Interface mutations in a nanobody designed against a MalT-like TPR protein

The target is a MalT-like TPR region domain-containing protein from a Pirellulaceae bacterium, or possibly one domain of it. The site is almost entirely helical and mixes acidic side chains with aromatic and aliphatic ones.

Target sequence: MADAPFDLLRAQRWFAVECNNAAWELLEKPNRTADETERMLHSAHASVHHWLAVGNELNRLRGMVLLANVYAGEGLSEGAVRYAELALALSEAAGEAQSPFDRATTLAAASRAYSLSGERENAQRFRALARQSAEKLEADDRPVFDQLCPSV

The binder is a 124-residue nanobody with this starting sequence: QVQLQESGGGLVQAGGSLRLSCATSTHSISRYNMAWFRQAPGKEREFVAVLLGESGVTDYANSVKNRFTISRDNAKNTVYLQMNSLKPEDTAVYYCAAKKNEYFLTRPSLYVNWGQGTQVTVSS

This is the structural model for those sequences.
């Protein structure tokens, strides 16, 4: 317990969630400014940083999916692929511990990343896998998946 | 699919307090991320507060931070919104919502489980 004037673990969890929400909200803005792009990337990385301290394996998986999506949203294909591949590895290690939603969104992030990098066959393969996994989604997950893996 | 029912709305003077309840049909409320949204006449439904089921973390809209508190009672499978220092601009229909994923927690269009809403009116 450091000399922090607050509950350190609670604060780290709070920032992990707050930064996650900020990053997703900025990702949805059309025509982000350069400042907004930097805030989005910093928020996504800050969220993951805090999850690495206090989170579990699923928090780490979801953080890599966030990073893959924010890099893809800026057309930064090298970063998008890096974090999508980390997400794929975590998703495969998680097996049945992850939800169908976690699996489907991980595969969607990989498809988007490979599409940006020009890896057409991988992009199509992961899109098909994502949609196959999405057949198992619960009703409350489907609108979010459709947002992350649009039909066209 | 979870059914949600809000209660506790009413008329209150500015500066007053009110506590909303959202009874749920689940026996495992901790598996859900629970949120409150509100909608004033002629406006879009807006985020108020969320409580994450797995981690217990809470988050709030800036307009209500430090005045509103979201909480839950796992034994009663009920979520609450304690509203203090109420202002006329807090006047709205308040809705409880729930989902299991942690994505887009502040976007009402990405929730499918909703209560019927309860009216809160704050007079000057």
């Amino acid at each position: 317990m450091a000399d922090a004037p607050f509950d350190l673990l609670r604060a780290q969890r709070w920032f992990a969630v707050e930064c996650n929400n900020a990053a997703w909200e900025l990702l949805e803005k059309p025509n982000r400014t350069a400042d907004e792009t930097e805030r989005m990337l910093h928020s996504a990385h800050a969220s993951v940083h805090h999850w690495l301290a206090v989170g579990n394996e699923l928090n780490r998986l979801r953080g890599m999916v966030l990073l893959a999506n924010v890099y893809a949203g800026e057309g930064l294909s090298e970063g998008a692929v890096r974090y999508a591949e980390l997400a794929l590895a975590l998703s495969e290690a998680a097996g049945e511990a992850q939800s169908p939603f976690d699996r489907a969104t991980t595969l969607a992030a990989a498809s988007r990343a490979y599409s940006l990098s020009g890896e057409r066959e991988n992009a199509q393969r992961f899109r098909a896998l994502a949609r196959q996994s999405a057949e198992k989604l619960e009703a409350d997950d489907r609108p979010v998946f459709d947002q992350l893996c649009p039909s066209v | 699919q979870v059914q949600l029912q809000e209660s506790g709305g009413g008329l209150v003077q500015a500066g007053g307090s009110l506590r909303l309840s959202c009874a749920t049909s689940t026996h495992s409320i901790s598996r859900y991320n629970m949120a409150w949204f509100r909608q004033a006449p002629g406006k879009e439904r807006e985020f108020v507060a969320v409580l994450l089921g797995e981690s217990g973390v809470t988050d709030y809209a800036n307009s209500v931070k430090n005045r509103f508190t979201i909480s839950r009672d796992n034994a009663k499978n009920t979520v609450y919104l304690q509203m203090n220092s109420l202002k006329p601009e807090d006047t709205a229909v308040y809705y409880c919502a729930a989902k299991k994923n942690e994505y887009f927690l502040t976007r009402p269009s990405l929730y499918v489980n909703w209560g019927q809403g309860t009216q809160v009116t704050v007079s000057s």

All structures and outcomes described here are computed predictions, plausible but unverified by measurement. Numbering is sequential along each chain and follows no antibody scheme.

In the starting design, binder L52 and V57 of CDR2 rest on target V17. CDR3 supplies most other contacts, reaching target W24, E28, F101 and the stretch from E138 to L148. Each mutant is built on and compared with the reference, the best design so far.

If E54Q and S109D are engineered into the starting binder, the target is predicted to find it an essentially unchanged partner. Binder position 54, in CDR2, has no stable contact as either glutamate or glutamine, and position 109, in CDR3, only grazes target P143 before and after. These peripheral positions appear to tolerate the changes in charge. Neither mutation is kept.

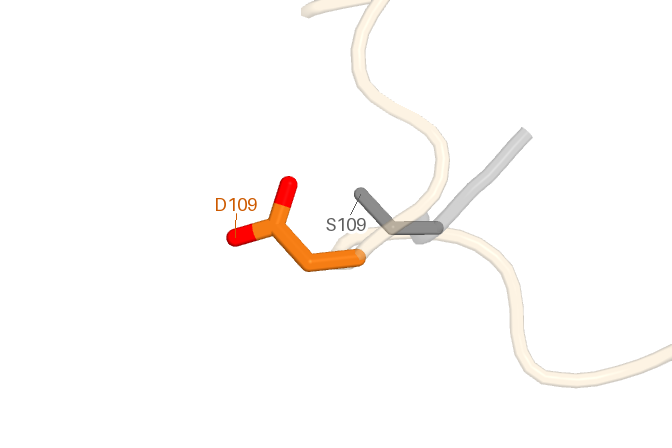
Binder S109D, with no target residue near enough to draw; close-ups show the old side chain in gray, the new one in orange and target residues in blue. Throughout, dashed lines are the polar contacts of just the one model drawn; the text counts only contacts that most of the models share.

With L52V and K99L, the predicted affinity for the target falls sharply. In the reference, binder L52 lies against target V17 and K99 of CDR3 against target D140. The mutant cannot be placed reliably, so its contacts are unknown. Removing a positive charge beside an aspartate may be costly, as may β-branching at position 52, but the effects cannot be separated. The reference stands.

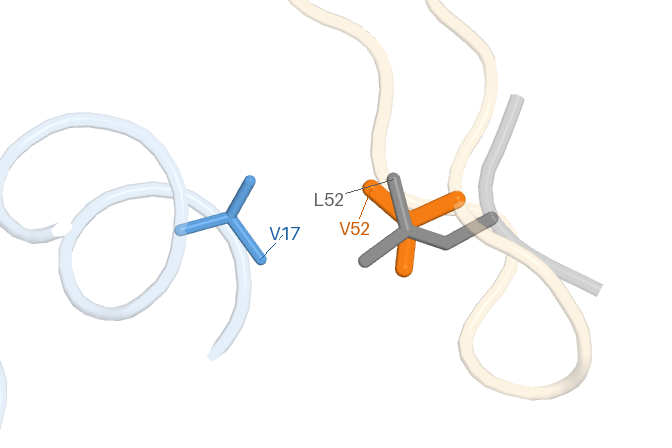
Binder L52V, shown with target V17.

The binder is changed by Y103D and V112H, both in CDR3, and what follows for modelled binding is severe impairment. Binder Y103 sits among target W24, F101, V144 and L148, while V112 touches target D140 and P143. No dependable complex emerges for the mutant, which is discarded. Burying a carboxylate among hydrophobic residues is a likely penalty, although the histidine may contribute.

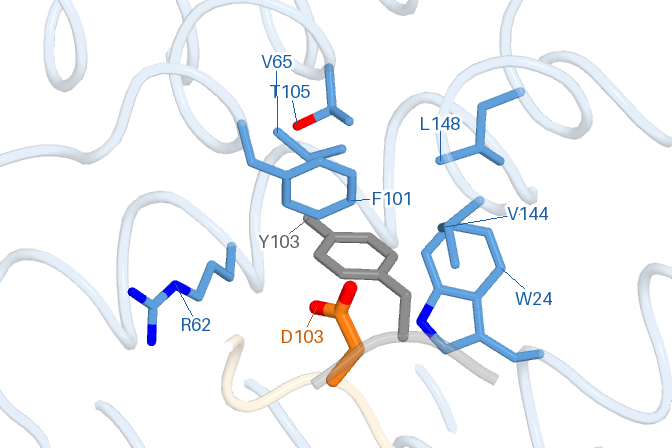
Binder Y103D, overlaid on the reference pose, with target W24, F101, V144, L148 and neighbors.

The variant with L52D and V57I is dropped, as it is predicted to bind far worse. Both original binder residues contact target V17, and V57 also meets target W14. The mutant's binding geometry is uncertain. Aspartate would put a charge against a nonpolar valine, and isoleucine may crowd the helix, so either could be responsible.

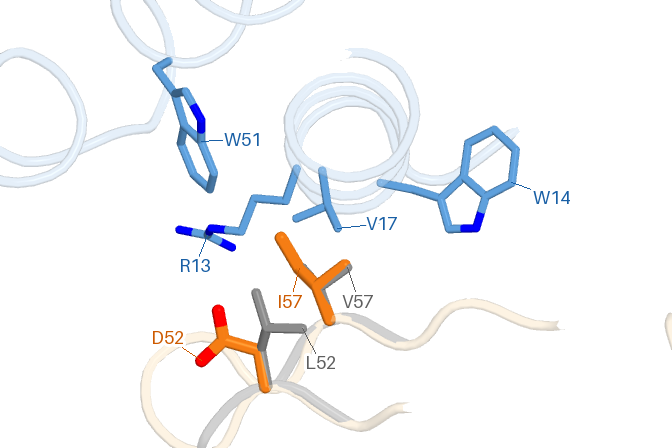
Binder V57I and L52D, overlaid on the reference pose, with target R13, W14, V17 and W51.

For K99R with Y103L, the model returns greatly impaired binding, and neither is retained. It finds no trustworthy arrangement of the two chains. Arginine preserves the charge that binder K99 holds beside target D140, whereas leucine removes the ring lying against target W24 and F101. This suggests that hydrophobicity alone is insufficient at binder position 103, though the bulkier arginine is not excluded as a cause.

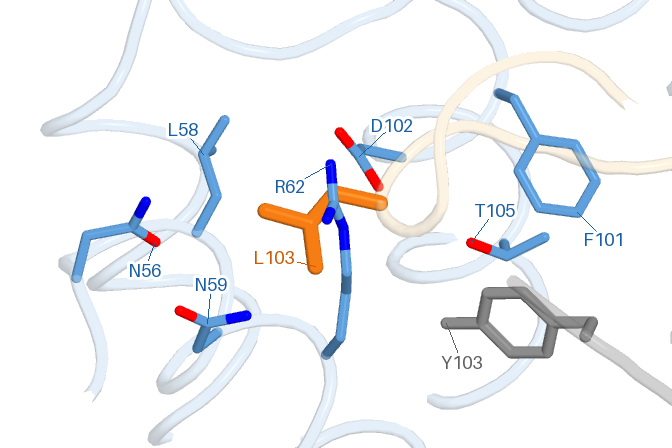
Binder Y103L, overlaid on the reference pose, with target residues including R62, F101 and T105.

Carrying T58A and L110Y, the binder is predicted to bind better than the reference. In CDR3, L110 contacts only target P143 and V144. Tyrosine keeps those contacts and extends to target E28 and Q147, hydrogen bonding to both, as suits a ring with a polar tip. Binder V112 gains target A139, while F104 loses target L148. Position 58 in CDR2 merely brushes target W14 either way, so the tyrosine is the likelier contributor. Both mutations enter the reference.

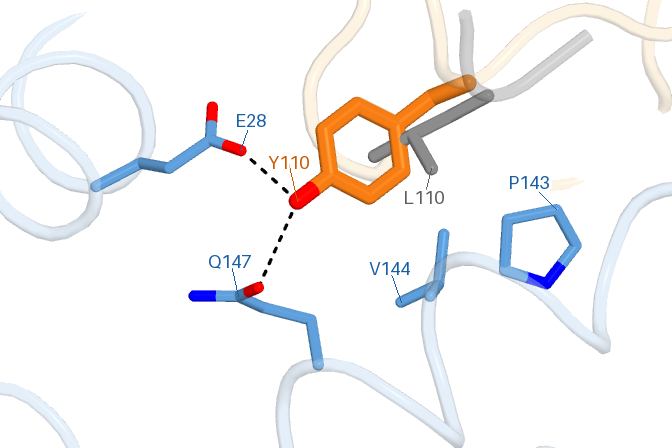
Binder L110Y, shown with target E28, P143, V144 and Q147.

If L52N and E102D are introduced, the target is expected to find the binder a tighter partner. Asparagine at binder position 52 touches target V17 more lightly than leucine does, and position 102 in CDR3 stays at the fringe of target N20 and N21. The contacts do not explain the gain, though they suggest that leucine at 52 is dispensable. Both mutations are carried forward.

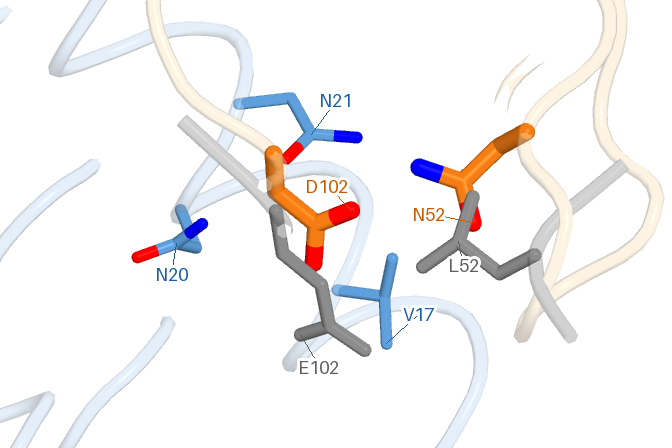
Binder E102D and L52N, shown with target V17, N20 and N21.

With F104K and S109I, computed affinity drops steeply. Binder F104, in CDR3, covers target W24, V144 and adjacent residues, whereas S109 scarcely reaches target P143. The mutant has no well-defined placement. Exchanging a well-packed ring for a flexible, charged chain is the more probable cause, and the reference is unchanged.

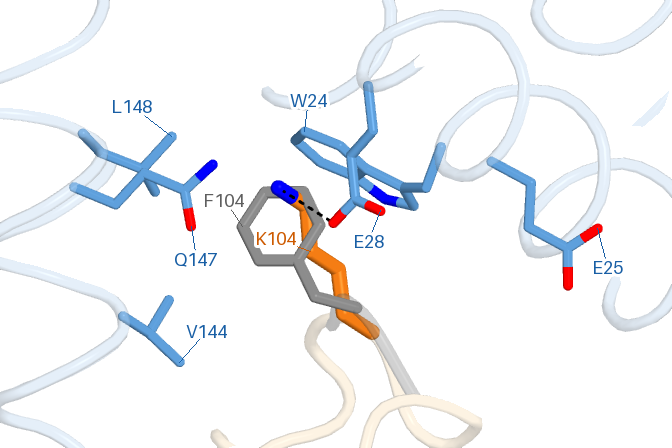
Binder F104K, shown with target W24, E25, E28, V144, Q147 and L148.

The binder is altered by E54D and D102I, and the predicted consequence is weaker binding. Binder position 54 still makes no persistent contact. Isoleucine at 102 keeps marginal contact with target N20 and N21 and also grazes target R62. These polar neighbors may suit aspartate better than a hydrocarbon, but such light contacts are thin evidence. Neither mutation is adopted.

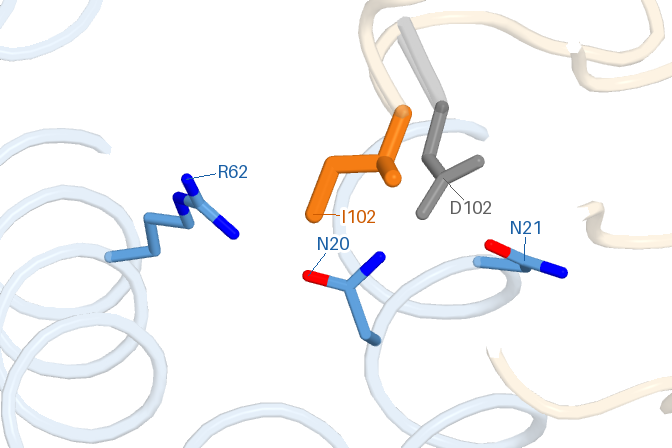
Binder D102I, shown with target N20, N21 and R62.

The S55A variant is kept as the new reference, since it is predicted to bind better. This CDR2 residue lies against target V17 as either serine or alanine, and elsewhere binder V112 loses contact with target P143. Because the mutation is made alone, the gain belongs to it. A reasonable inference is that a methyl group suits the valine surface better than a hydroxyl that must shed water.

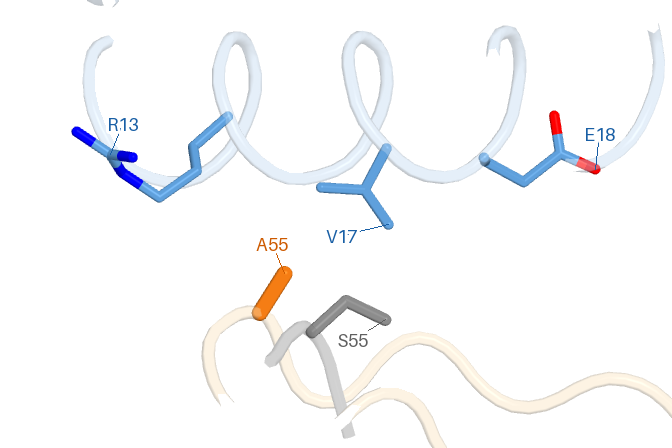
Binder S55A, shown with target R13, V17 and E18.

Model output for V57I with V112W indicates strongly impaired binding. Binder I57 retains target W14 and V17 but loses E18, and W112 reaches only target A139 and D140, as valine does. Binder G56 gains a backbone hydrogen bond to target R10. However, binder A55 leaves target V17, L105 and T106 lose backbone hydrogen bonds to target E25, and D59 approaches the like-charged target E18. The added bulk may shift the binder on the site. The mutant is set aside.

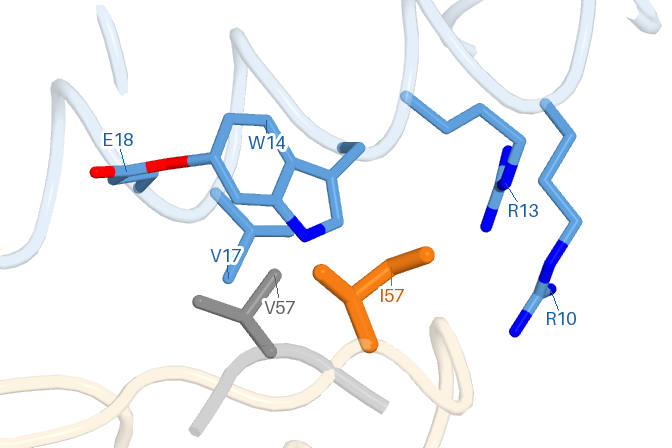
Binder V57I, shown with target R10, R13, W14, V17 and E18.

Carrying S109E and Y110L, the binder is modelled to bind far worse than the reference. Binder E109 remains marginal to target P143. Leucine at 110 keeps only P143, giving up target V144 and the hydrogen bonds to E28 and Q147. Binder L105 and T106 also lose their bonds to target E25, although R107 gains one to target Q147. The result supports a role for the tyrosine, with the caveat that extra negative charge may also hurt at this acidic site. Neither mutation is kept.

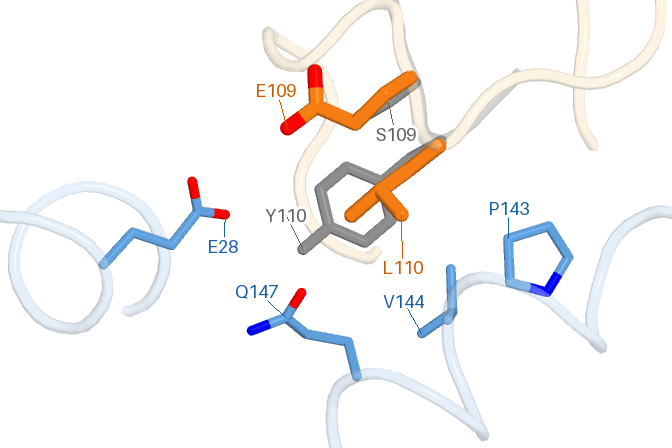
Binder Y110L and S109E, shown with target E28, P143, V144 and Q147.

If A58I and L105R are built in, the target is predicted to find the binder a much looser partner. In the reference, binder A58 has no lasting contact, while L105 in CDR3 rests on target N21 and makes a backbone hydrogen bond to target E25. The mutant cannot be positioned with confidence and is rejected. Despite the nearby acid, arginine may disturb the loop, or isoleucine may distort CDR2.

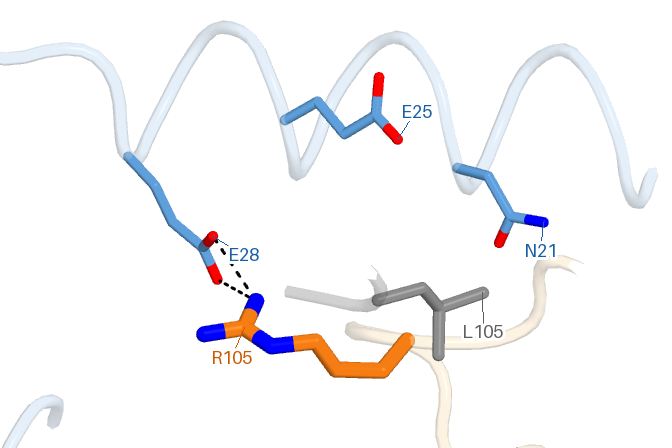
Binder L105R, shown with target N21, E25 and E28.

With F104L and V112L, expected affinity falls substantially. Binder L104 still meets target W24, E28 and Q147, but loses V144, L148 and a backbone hydrogen bond to E25. Binder L112 keeps target A139 and trades D140 for P143. Binder K100 gains a salt bridge to target E138, yet A55 leaves target V17, and the backbone bonds from L105 and T106 to target E25 disappear. Leucine seems too small to replace the ring, though both mutations may matter. The reference stays.

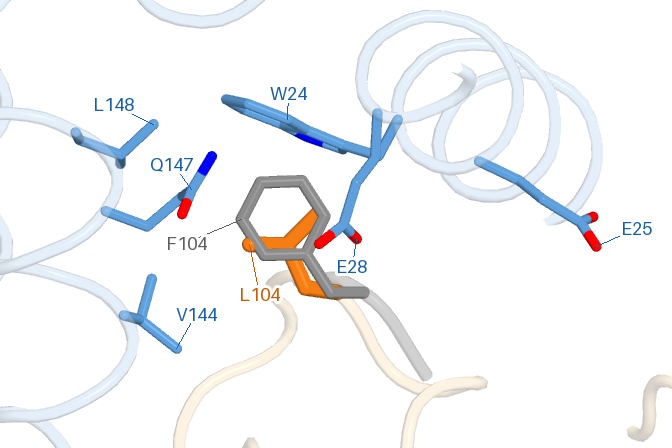
Binder F104L, shown with target W24, E25, E28, V144, Q147 and L148.

The binder is modified by F104Y and Y110R, and a large loss of predicted binding follows. Binder F104 and Y110 share a surface formed by target E28, V144 and Q147, and the mutant yields no reliable structure of the complex. A hydroxyl at 104 may lack room or a partner, and arginine at 110 may not reproduce the ring's packing. Both are discarded.

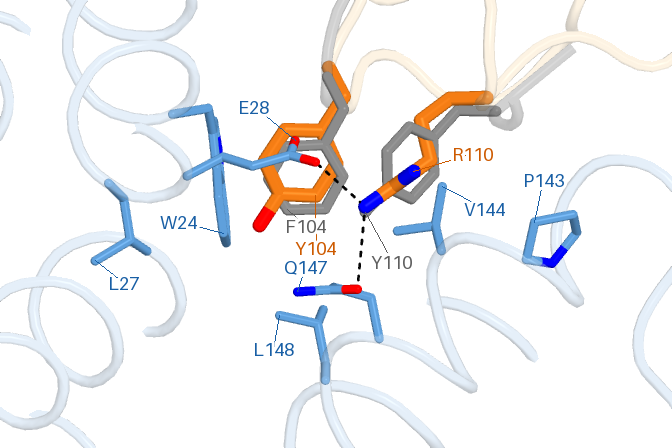
Binder F104Y and Y110R, shown with target residues including W24, E28, V144 and Q147.

The variant with V57L and Y103K is dropped, with far worse computed binding. Binder L57 holds target W14 and V17 but loses E18. Binder K103 holds target W24 and V144 but loses F101 and L148. Lysine probably fills this largely nonpolar pocket poorly and brings a charge into it, although the larger residue at 57 could add to the loss.

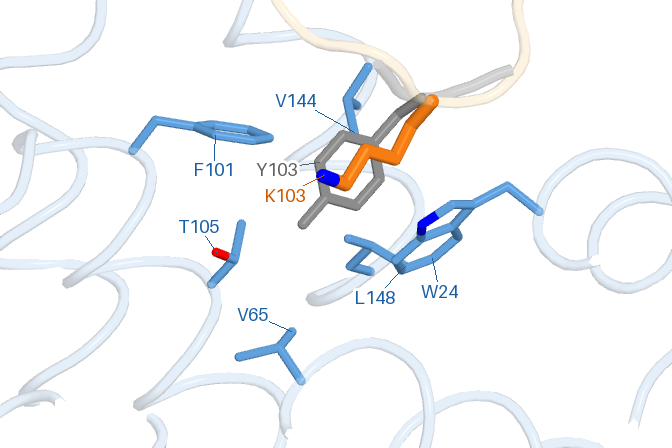
Binder Y103K, shown with target W24, V65, F101, T105, V144 and L148.

For Y103F with T106R, the model predicts improved binding, and both are kept. Binder F103 retains the tyrosine's partners and adds target R62, V65 and T105, suggesting that the ring seats more fully without its hydroxyl. In the same loop, R106 replaces threonine's hydrogen bonds to target E25 with salt bridges to target E18 and E25, and lies along target N21 and A22. Binder A58 gains a backbone hydrogen bond to target W14, while L105 loses its bond to target E25 and A55 its contact with target V17. Either mutation, or both, could account for the gain.

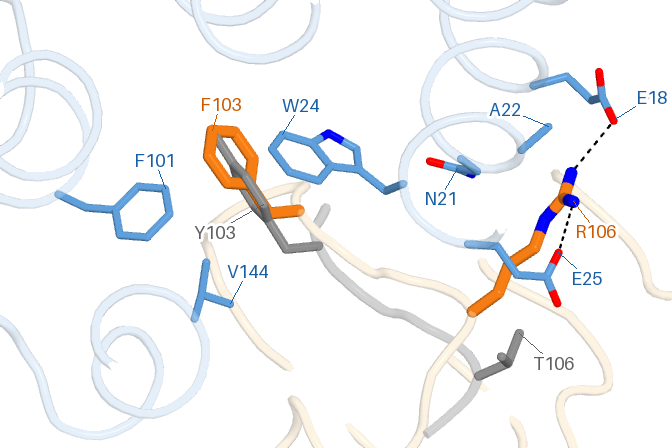
Binder Y103F and T106R, shown with target E18, N21, A22, W24, E25, F101 and V144.

This last mutant is the best design overall. It carries L52N, S55A, T58A, E102D, Y103F, T106R and L110Y, has a confidently modelled interface, and is predicted to bind far better than the starting design.

Final sequence: QVQLQESGGGLVQAGGSLRLSCATSTHSISRYNMAWFRQAPGKEREFVAVLNGEAGVADYANSVKNRFTISRDNAKNTVYLQMNSLKPEDTAVYYCAAKKNDFFLRRPSYYVNWGQGTQVTVSS

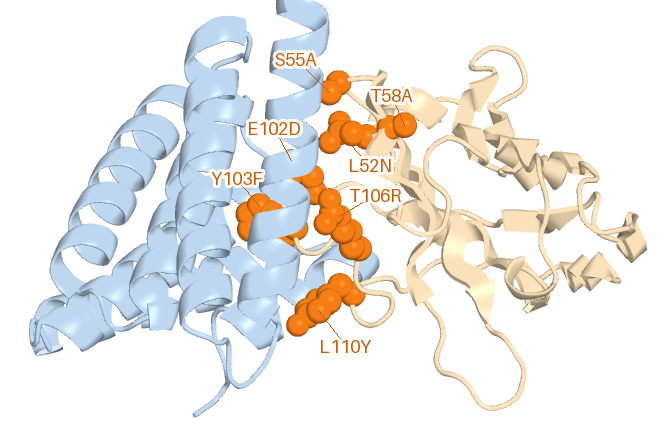
The final complex, with the target in pale blue, the binder in pale orange and side chains that differ from the start as orange spheres.

Against this target, the predictions favor an interface carried by aromatic residues in CDR3. Phenylalanine at binder positions 103 and 104 covers the hydrophobic surface around target W24, V144 and L148, and tyrosine at 110 spans target P143 and V144 and the polar E28 and Q147. Around these rings, the favored design meets acids with basic or polar groups: binder K100 pairs with target E138, N101 with target D141, R106 with target E18 and E25, and R107 with target E28. It also keeps aspartate at 102, leucine at 105 and valine at 112. In CDR2, near target W14 and V17, the preference is for compact, uncharged residues, namely N52, A55 and V57.

The predictions disfavor charged or aliphatic replacements for the rings at binder positions 103, 104 and 110. Mutants with larger side chains at 57 or 112, aspartate at 52, a replacement for K99, tyrosine at 104 or arginine at 105 also fare poorly, so positive charge appears useful only where it fits. Apart from S55A, these preferences are inferred from paired mutations and are less certain for any single position.